Q: What surface does the binder cover on this target, a RelE/ParE family type II toxin-antitoxin toxin from Christensenella? The binder is an antibody Fv, numbered sequentially along each chain.

The target sequence is: MGYKVRLTESARKDLRGIGDYIYFDLKEPETSRDIVQGILDSAEALRETPARHEFIDNKVLAKMGVRKQYYKNYVVFYRIIETALEVQIFAILHMRVDAKAVLIKRLK

The starting binder is: VH: QVQLVQSGAEVKKPGSSVKVSCKASGGNFRRFYISWVRQAPGQGLEWMGGIHPINGATNYAQKFQGRVTITADESTSTAYMELSSLRSEDTAVYYCARMLIDYGLLVGMDIWGQGTMVTVSS VL: DIQMTQSPSTLSASVGDRVTITCRASQSISFLLAWYQQKPGKAPKLLIYKADDLQSGVPSRFSGSGSGTEFTLTISSLQPDDFATYYCQQSNSRPFTFGGGTKVEIK

Predicted complex (target, then binder):
């Protein structure tokens, strides 16, 4: 049984921001490629067993079904939409970002 | 409107070297990735390598290991590909192309030079 | 190296036909596939990137689909200008390998 993995528009913007910053501001094009590909590979792996990964520590967000998966210094936040067999990735943030407000706003 | 203009055709003897230039006009050359692709007569396309001018990092296909050198000069917005120890099998049209960058990924060659014919004959 | 296998190697079609060209990767390349058109004596032209994104200025009769290992270029209604050779290319892993090409001949 496999799920379809989908990035929301907000998550796509997060990923572009991460890739562009590393590539152009840090001038590390190979690192940018490695990070973006790693995040995307990590996200794609959710097709198989998306419920295996932990819920977020925040009780409100966890009750809303928010789960997280790490790749290096980045966190992929997602929900499982069981009726559509879909993993919806709705945020991709650096681990040092205070994610709570961002995640709540995107789930409204 | 970005354009890539390559140096002219060359006729070379086996064992020699060739250096093809690729001058960019328009856009921000520092932010490009320039690939080199060749096509032997009647054959398909073959990726040789490329360069990130922003920091000079290069990538080479293993087939050309030790024979190809790719460089970039930001001051002239020009990339170069040098192929050494030429053989008759190196007779081909050599293209430079800019790869489109999205999310930091290289996703397609959206701007191509006109091609440079290199003929290697005894 | 990731091998890219295109099929068919040659096809003949009439103006107005729906044409489908396939490209198979020897291992997953995610969505990192591009399609090019090349006419004799000219450089290749980008048609599709990221498997299904249409390059600016390319007619909407061209479309791409697929992910992972199997990809398709479709021309919904073949036009006389579409006589050319078509190549796929992966950019998931270096070297960024091309398929062997598909020559489309207009009847």
């Amino acid at each position: 049984m496999g799920y379809k993995v989908r990035l929301t528009e907000s998550a796509r913007k997060d990923l572009r921001g991460i890739g562009d910053y590393i590539y152009f501001d840090l001038k590390e094009p190979e690192t940018s490629r490695d990070i973006v590909q790693g995040i995307l590979d990590s996200a794609e792996a959710l097709r198989e067993t998306p419920a295996r990964h932990e819920f977020i520590d925040n009780k409100v967000l966890a009750k809303m079904g928010v789960r997280k998966q790490y790749y290096k210094n980045y966190v992929v936040f997602y929900r499982i939409i069981e009726t559509a067999l879909e993993v919806q990735i709705f945020a991709i943030l650096h681990m040092r970002v205070d994610a709570k407000a961002v995640l709540i706003k995107r789930l409204k | 409107q970005v354009q890539l203009v390559q140096s002219g055709a060359e006729v070379k003897k086996p064992g020699s070297s060739v250096k093809v230039s690729c001058k960019a006009s328009g856009g921000n050359f520092r932010r490009f990735y320039i690939s080199w692709v060749r096509q032997a007569p009647g054959q398909g396309l073959e990726w040789m390598g490329g360069i990130h001018p922003i920091n000079g990092a290069t990538n080479y296909a293993q087939k050309f290991q030790g024979r190809v050198t790719i460089t970039a000069d930001e001051s002239t917005s020009t990339a170069y590909m040098e192929l050494s120890s030429l053989r008759s099998e190196d007779t081909a049209v050599y293209y430079c192309a800019r790869m489109l960058i999205d999310y930091g990924l290289l996703v397609g060659m959206d701007i191509w030079g006109q091609g440079t014919m290199v003929t290697v004959s005894s | 190296d990731i091998q890219m296998t295109q099929s068919p190697s040659t096809l003949s079609a009439s103006v107005g036909d729906r044409v489908t060209i396939t490209c198979r990767a020897s291992q997953s390349i995610s969505f990192l596939l591009a399609w090019y058109q090349q006419k004799p004596g000219k450089a290749p032209k980008l048609l599709i990137y990221k498997a299904d994104d249409l390059q600016s200025g390319v007619p909407s009769r061209f479309s791409g689909s697929g992910s992972g290992t199997e990809f398709t270029l479709t021309i919904s209604s073949l036009q006389p200008d579409d006589f050319a050779t078509y190549y796929c290319q992966q950019s998931n892993s270096r070297p960024f390998t091309f398929g062997g090409g598909t020559k489309v001949e207009i009847k």

A: It covers a mostly helical stretch of the target, from Arg12 to Asp41, with a short loop at Lys27 and Glu28. VH lies over the earlier part and the loop, while VL meets the later part. All structures and binding effects here are inferred by computation, not observed.

Q: Does VL F96W strengthen binding to the target?

A: No, predicted binding gets much weaker. VL Phe96, in CDR-L3, only grazes the target's Arg33, and with tryptophan the complex has no reliable placement. The larger ring may not fit there.

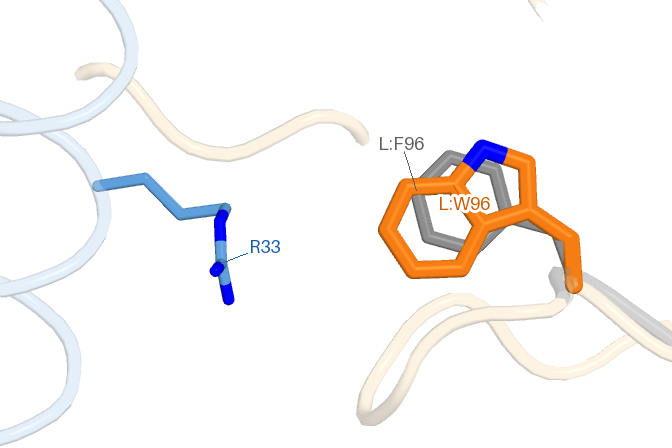
VL F96W beside the target's Arg33, with the old side chain gray, the new one orange and target residues blue. In every panel, a dashed line is a polar contact in that particular model; the text goes by what most predictions agree on, which may be fewer bonds.

Q: Is binding preserved, improved or reduced following VL N92Q?

A: Greatly reduced, in the prediction. VL Asn92, also in CDR-L3, makes backbone hydrogen bonds to the target's Arg33 and Gln37, plus a further hydrogen bond to Gln37. Glutamine gives no dependable binding mode. Its amide sits one carbon farther out, which may spoil that geometry.

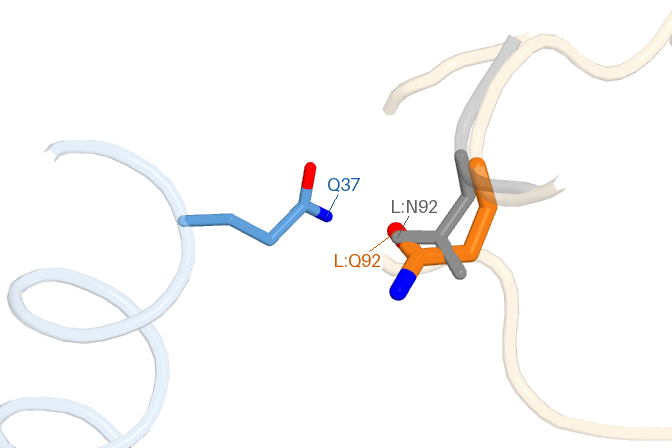
VL N92Q with the target's Gln37.

Q: Is VH L105T harmful or helpful?

A: Harmful, apparently, in the model. VH Leu105, in CDR-H3, rests against the target's Arg33, Val36 and Gln37. With threonine the binder sits differently, and this residue only skims the target's Gly65 and Ile80. A shorter, more polar side chain probably cannot hold the original patch.

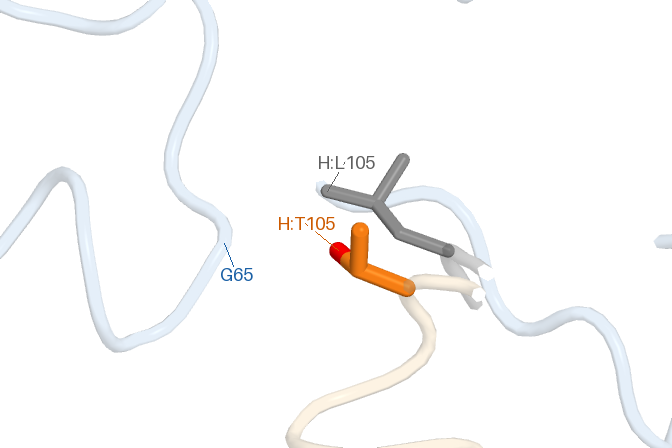
VH L105T with the target's Gly65, the old binder overlaid on the new pose.

Q: Does VH G104L strengthen binding?

A: No, computed binding is far weaker. VH Gly104, in CDR-H3, lightly brushes the target's Gly19, Asp20, Tyr23, Pro29, Ser32 and Arg33. With leucine, no trustworthy pose emerges. So many close neighbours suggest too little room for a bulky side chain.

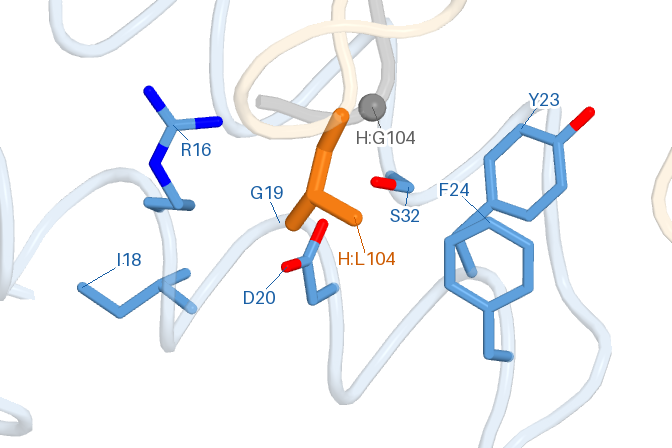
VH G104L overlaid on the earlier pose, among target residues including Gly19, Asp20, Tyr23 and Ser32.

Q: Is binding preserved, improved or reduced after VH R31I/N59H?

A: It is predicted to fall sharply. VH Arg31, in CDR-H1, leans on the target's Phe24, and VH Asn59, in CDR-H2, just reaches the target's Glu30. The variant's placement is uncertain. Isoleucine may lack arginine's reach, but either swap could be responsible. The starting design remains the parent sequence.

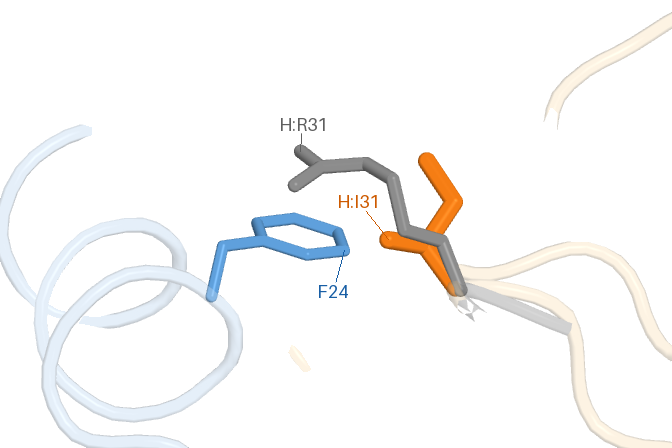
VH R31I with the target's Phe24.

Q: Is VH G104A/VL F96I harmful or helpful?

A: Helpful, the prediction suggests, and both swaps enter the parent sequence. Where glycine made only glancing contacts, VH Ala104 settles against the target's Gly19 and Ser32. VL Ile96 gives up the faint contact with the target's Arg33 and has no lasting partner on the target. Elsewhere, VL Arg94 comes to rest on that arginine, and VL Asn92 loses one hydrogen bond to the target's Gln37. A methyl may fill a small gap, or isoleucine may seat CDR-L3 better; this round cannot separate the two.

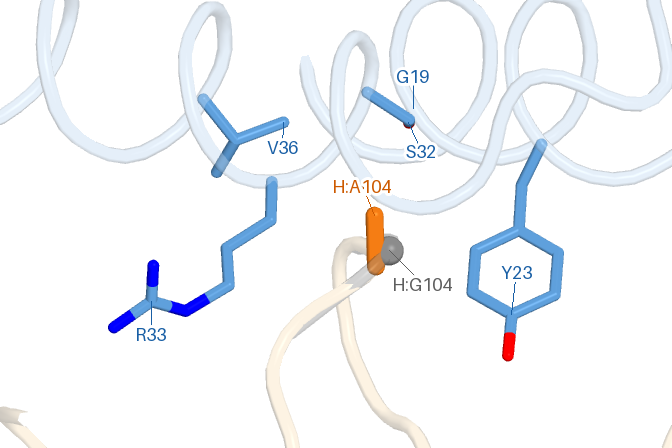
VH G104A with the target's Gly19, Tyr23, Ser32, Arg33 and Val36.

Q: Does VH D102F strengthen binding?

A: No, modelled binding gets weaker. VH Asp102, in CDR-H3, forms a salt bridge with the target's Arg16. Phenylalanine finds no steady contact in its place, and VH Ala104 slips off the target's Gly19. Losing the charge pair is the likely cost.

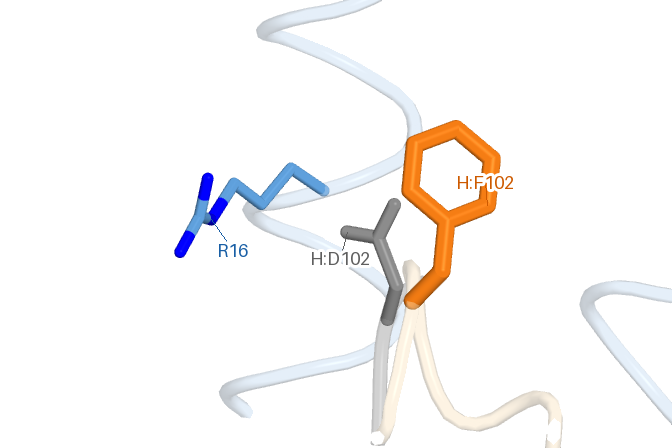
VH D102F with the target's Arg16.

Q: Following VH N55Q, is binding preserved, improved or reduced?

A: Heavily reduced, by prediction. VH Asn55, in CDR-H2, hydrogen-bonds to the backbone of the target's Lys27 and lies against its Pro29. The glutamine variant cannot be placed with confidence. A backbone partner has little freedom to adjust, so the amide probably needs asparagine's exact reach.

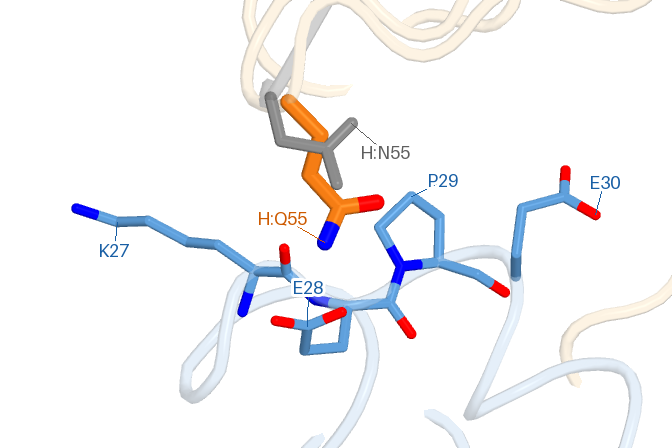
VH N55Q overlaid on the earlier pose, with the target's Lys27, Glu28, Pro29 and Glu30.

Q: Is VH I54F/VL S91A harmful or helpful?

A: Very harmful, as modelled. VH Ile54, in CDR-H2, nestles against the target's Phe24, Lys27 and Pro29. Phenylalanine trades Pro29 for Tyr23 and adds a backbone hydrogen bond to Lys27. VL residue 91, in CDR-L3, has no stable target contact before or after.

VH Ile101, Tyr103 and Ala104 gain packing, but VH His52 loses its hydrogen bond to the target's Glu30, and VH Asn55 loses its hold on both Lys27 and Pro29. The ring may displace CDR-H2, though the VL swap could also contribute.

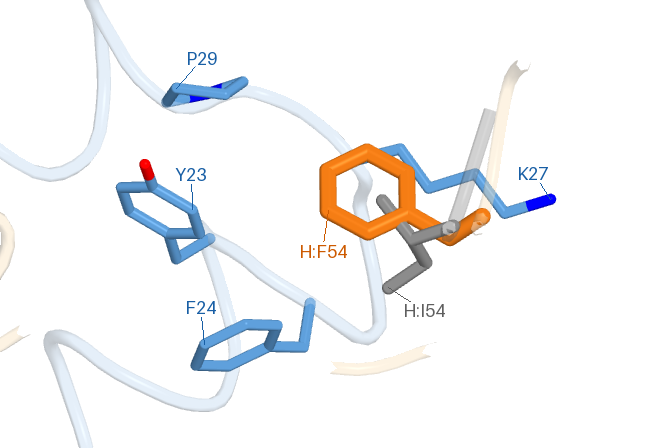
VH I54F with the target's Tyr23, Phe24, Lys27 and Pro29, the old binder overlaid on the new pose.

Q: Does VH R30K/L105V strengthen binding?

A: No, it is expected to be much weaker. VH Arg30, in CDR-H1, sits near the target's similarly charged Lys27, and lysine keeps that positive charge. Valine shortens VH Leu105, which spans the target's Arg33, Val36 and Gln37. No convincing pose results. Lost reach would fit the threonine result, but this pair does not isolate it.

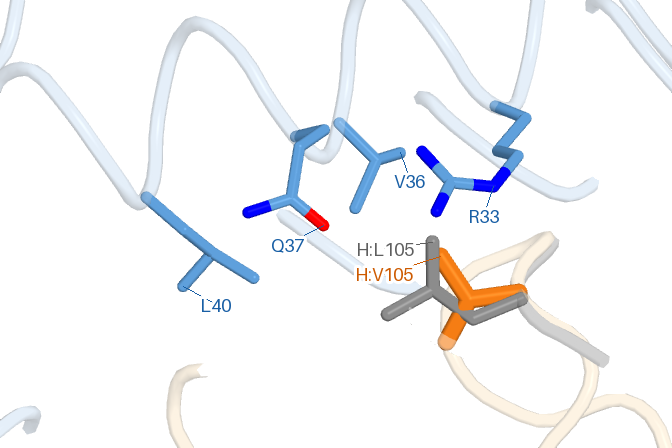
VH L105V with the target's Arg33, Val36, Gln37 and Leu40.

Q: Is binding preserved, improved or reduced with VL R94Y?

A: Improved, in the prediction, and the swap is carried forward. VL Arg94, in CDR-L3, makes a salt bridge with the target's Glu30 but also presses against the target's positive Arg33. Tyrosine hydrogen-bonds to Glu30 and lies against both residues, plausibly keeping a polar link while removing the repulsion. VL Asn92 regains its hydrogen bond to the target's Gln37, while VH Ala104 loses contact with the target's Gly19.

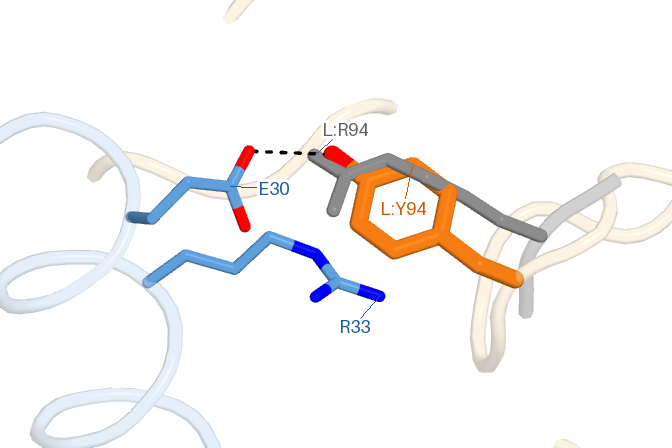
VL R94Y with the target's Glu30 and Arg33.

Q: Is VH N55V/Y103D harmful or helpful?

A: Strongly harmful, the model suggests. Valine cannot make the side-chain hydrogen bond that VH Asn55 offers the backbone of the target's Lys27. VH Tyr103, in CDR-H3, lies across the target's Arg12, Leu15 and Arg16; aspartate suits the arginines in charge but lacks that broad surface. The variant's position is unresolved, and either loss could explain it.

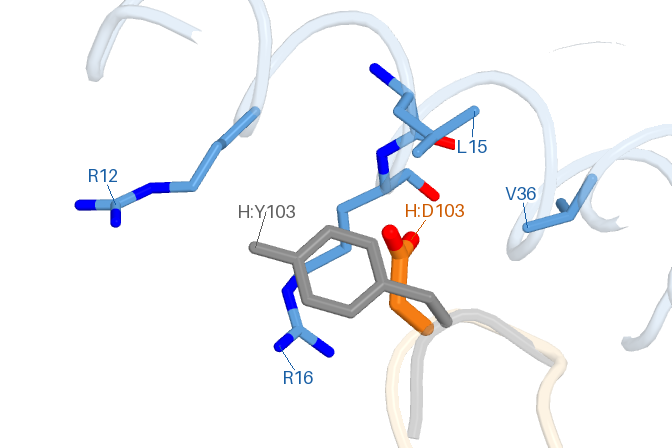
VH Y103D overlaid on the earlier pose, with the target's Arg12, Leu15, Arg16 and Val36.

Q: Does VL N92K strengthen binding?

A: Yes, it strengthens predicted binding and joins the parent sequence. VL Lys92 keeps the backbone hydrogen bonds to the target's Arg33 and Gln37. In place of asparagine's additional hydrogen bond, it runs along Gln37 and forms a salt bridge with the target's Asp41. Since glutamine fares badly here, in an earlier parent sequence, the benefit probably comes from a charge that reaches Asp41 rather than from length alone.

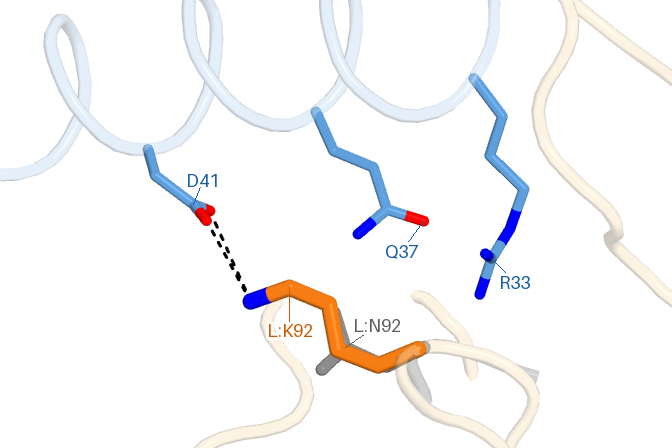
VL N92K with the target's Arg33, Gln37 and Asp41.

Q: Is binding preserved, improved or reduced following VH L106W/VL S91D?

A: Much reduced, according to the prediction. VH Leu106, in CDR-H3, rests on the target's Arg33, as does tryptophan. VL Ser91 by now makes a backbone hydrogen bond to that arginine, and aspartate keeps it. VL Tyr94 loses its packing on the same arginine, while VH Ala104 gains contact with the target's Val36. These small shifts do not explain so large a drop, though crowding or a poorly placed charge might.

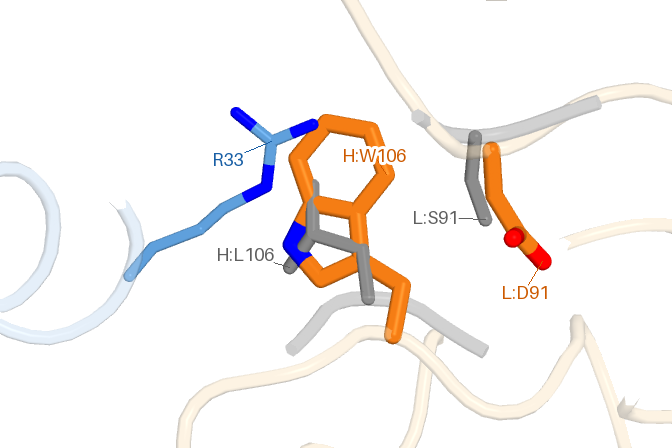
VL S91D and VH L106W with the target's Arg33.

Q: Is VH A104G harmful or helpful?

A: Neither, apparently: computed binding stays about the same, and the parent sequence keeps alanine. Glycine exchanges the packing on the target's Ser32 for its original light contacts. VH Leu105 takes over from VH Leu106 against the target's Arg33, and VL Lys50 comes near the target's like-charged Arg16. The methyl seems to matter little here. That hints that VL F96I drove the earlier paired gain, although the surrounding sequence has since changed.

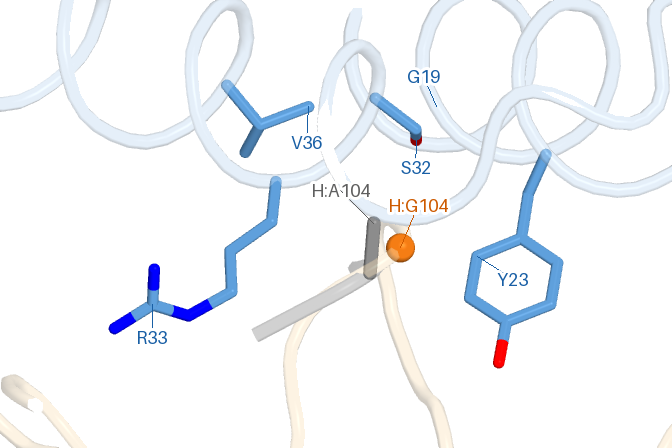
VH A104G with the target's Gly19, Tyr23, Ser32, Arg33 and Val36.

Q: Which design comes out best overall?

A: The one carrying VH G104A and VL N92K/R94Y/F96I. It is predicted to bind far better than the start, with a confidently modelled interface.

Its sequence is: VH: QVQLVQSGAEVKKPGSSVKVSCKASGGNFRRFYISWVRQAPGQGLEWMGGIHPINGATNYAQKFQGRVTITADESTSTAYMELSSLRSEDTAVYYCARMLIDYALLVGMDIWGQGTMVTVSS VL: DIQMTQSPSTLSASVGDRVTITCRASQSISFLLAWYQQKPGKAPKLLIYKADDLQSGVPSRFSGSGSGTEFTLTISSLQPDDFATYYCQQSKSYPITFGGGTKVEIK

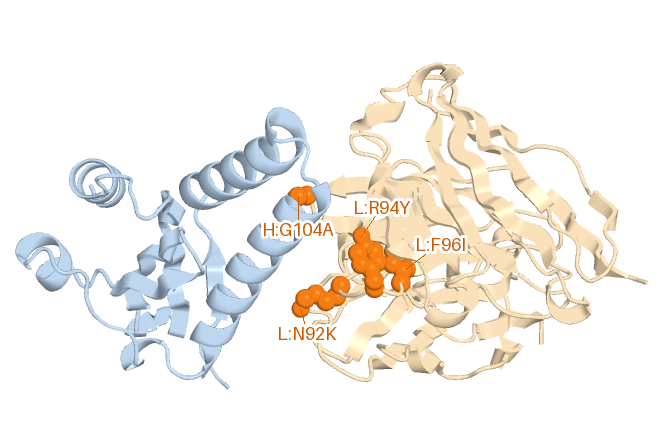
The whole final complex, with the target pale blue, the binder pale orange and side chains that differ from the start as orange spheres.

Q: What does this target want from a binder?

A: In CDR-L3, the predictions favor a long positive side chain at VL 92 to reach the target's Asp41, and a neutral, hydrogen-bonding aromatic at VL 94 against its Glu30 and Arg33. Isoleucine appears suitable at VL 96.

In CDR-H3, they favor an acid at VH 102 for the target's Arg16, glycine or alanine at VH 104, and leucine at VH 105 against the target's Val36 and Gln37. In CDR-H2, they favor asparagine at VH 55 for the backbone of the target's Lys27. VH His52, Ile54, Tyr103 and Leu106 also carry the modelled interface, though none is changed on its own.

They disfavor bulk at VH 104, tryptophan at VL 96, a shorter side chain at VH 105, glutamine at VH 55 or VL 92, and a positive charge at VL 94 beside the target's Arg33.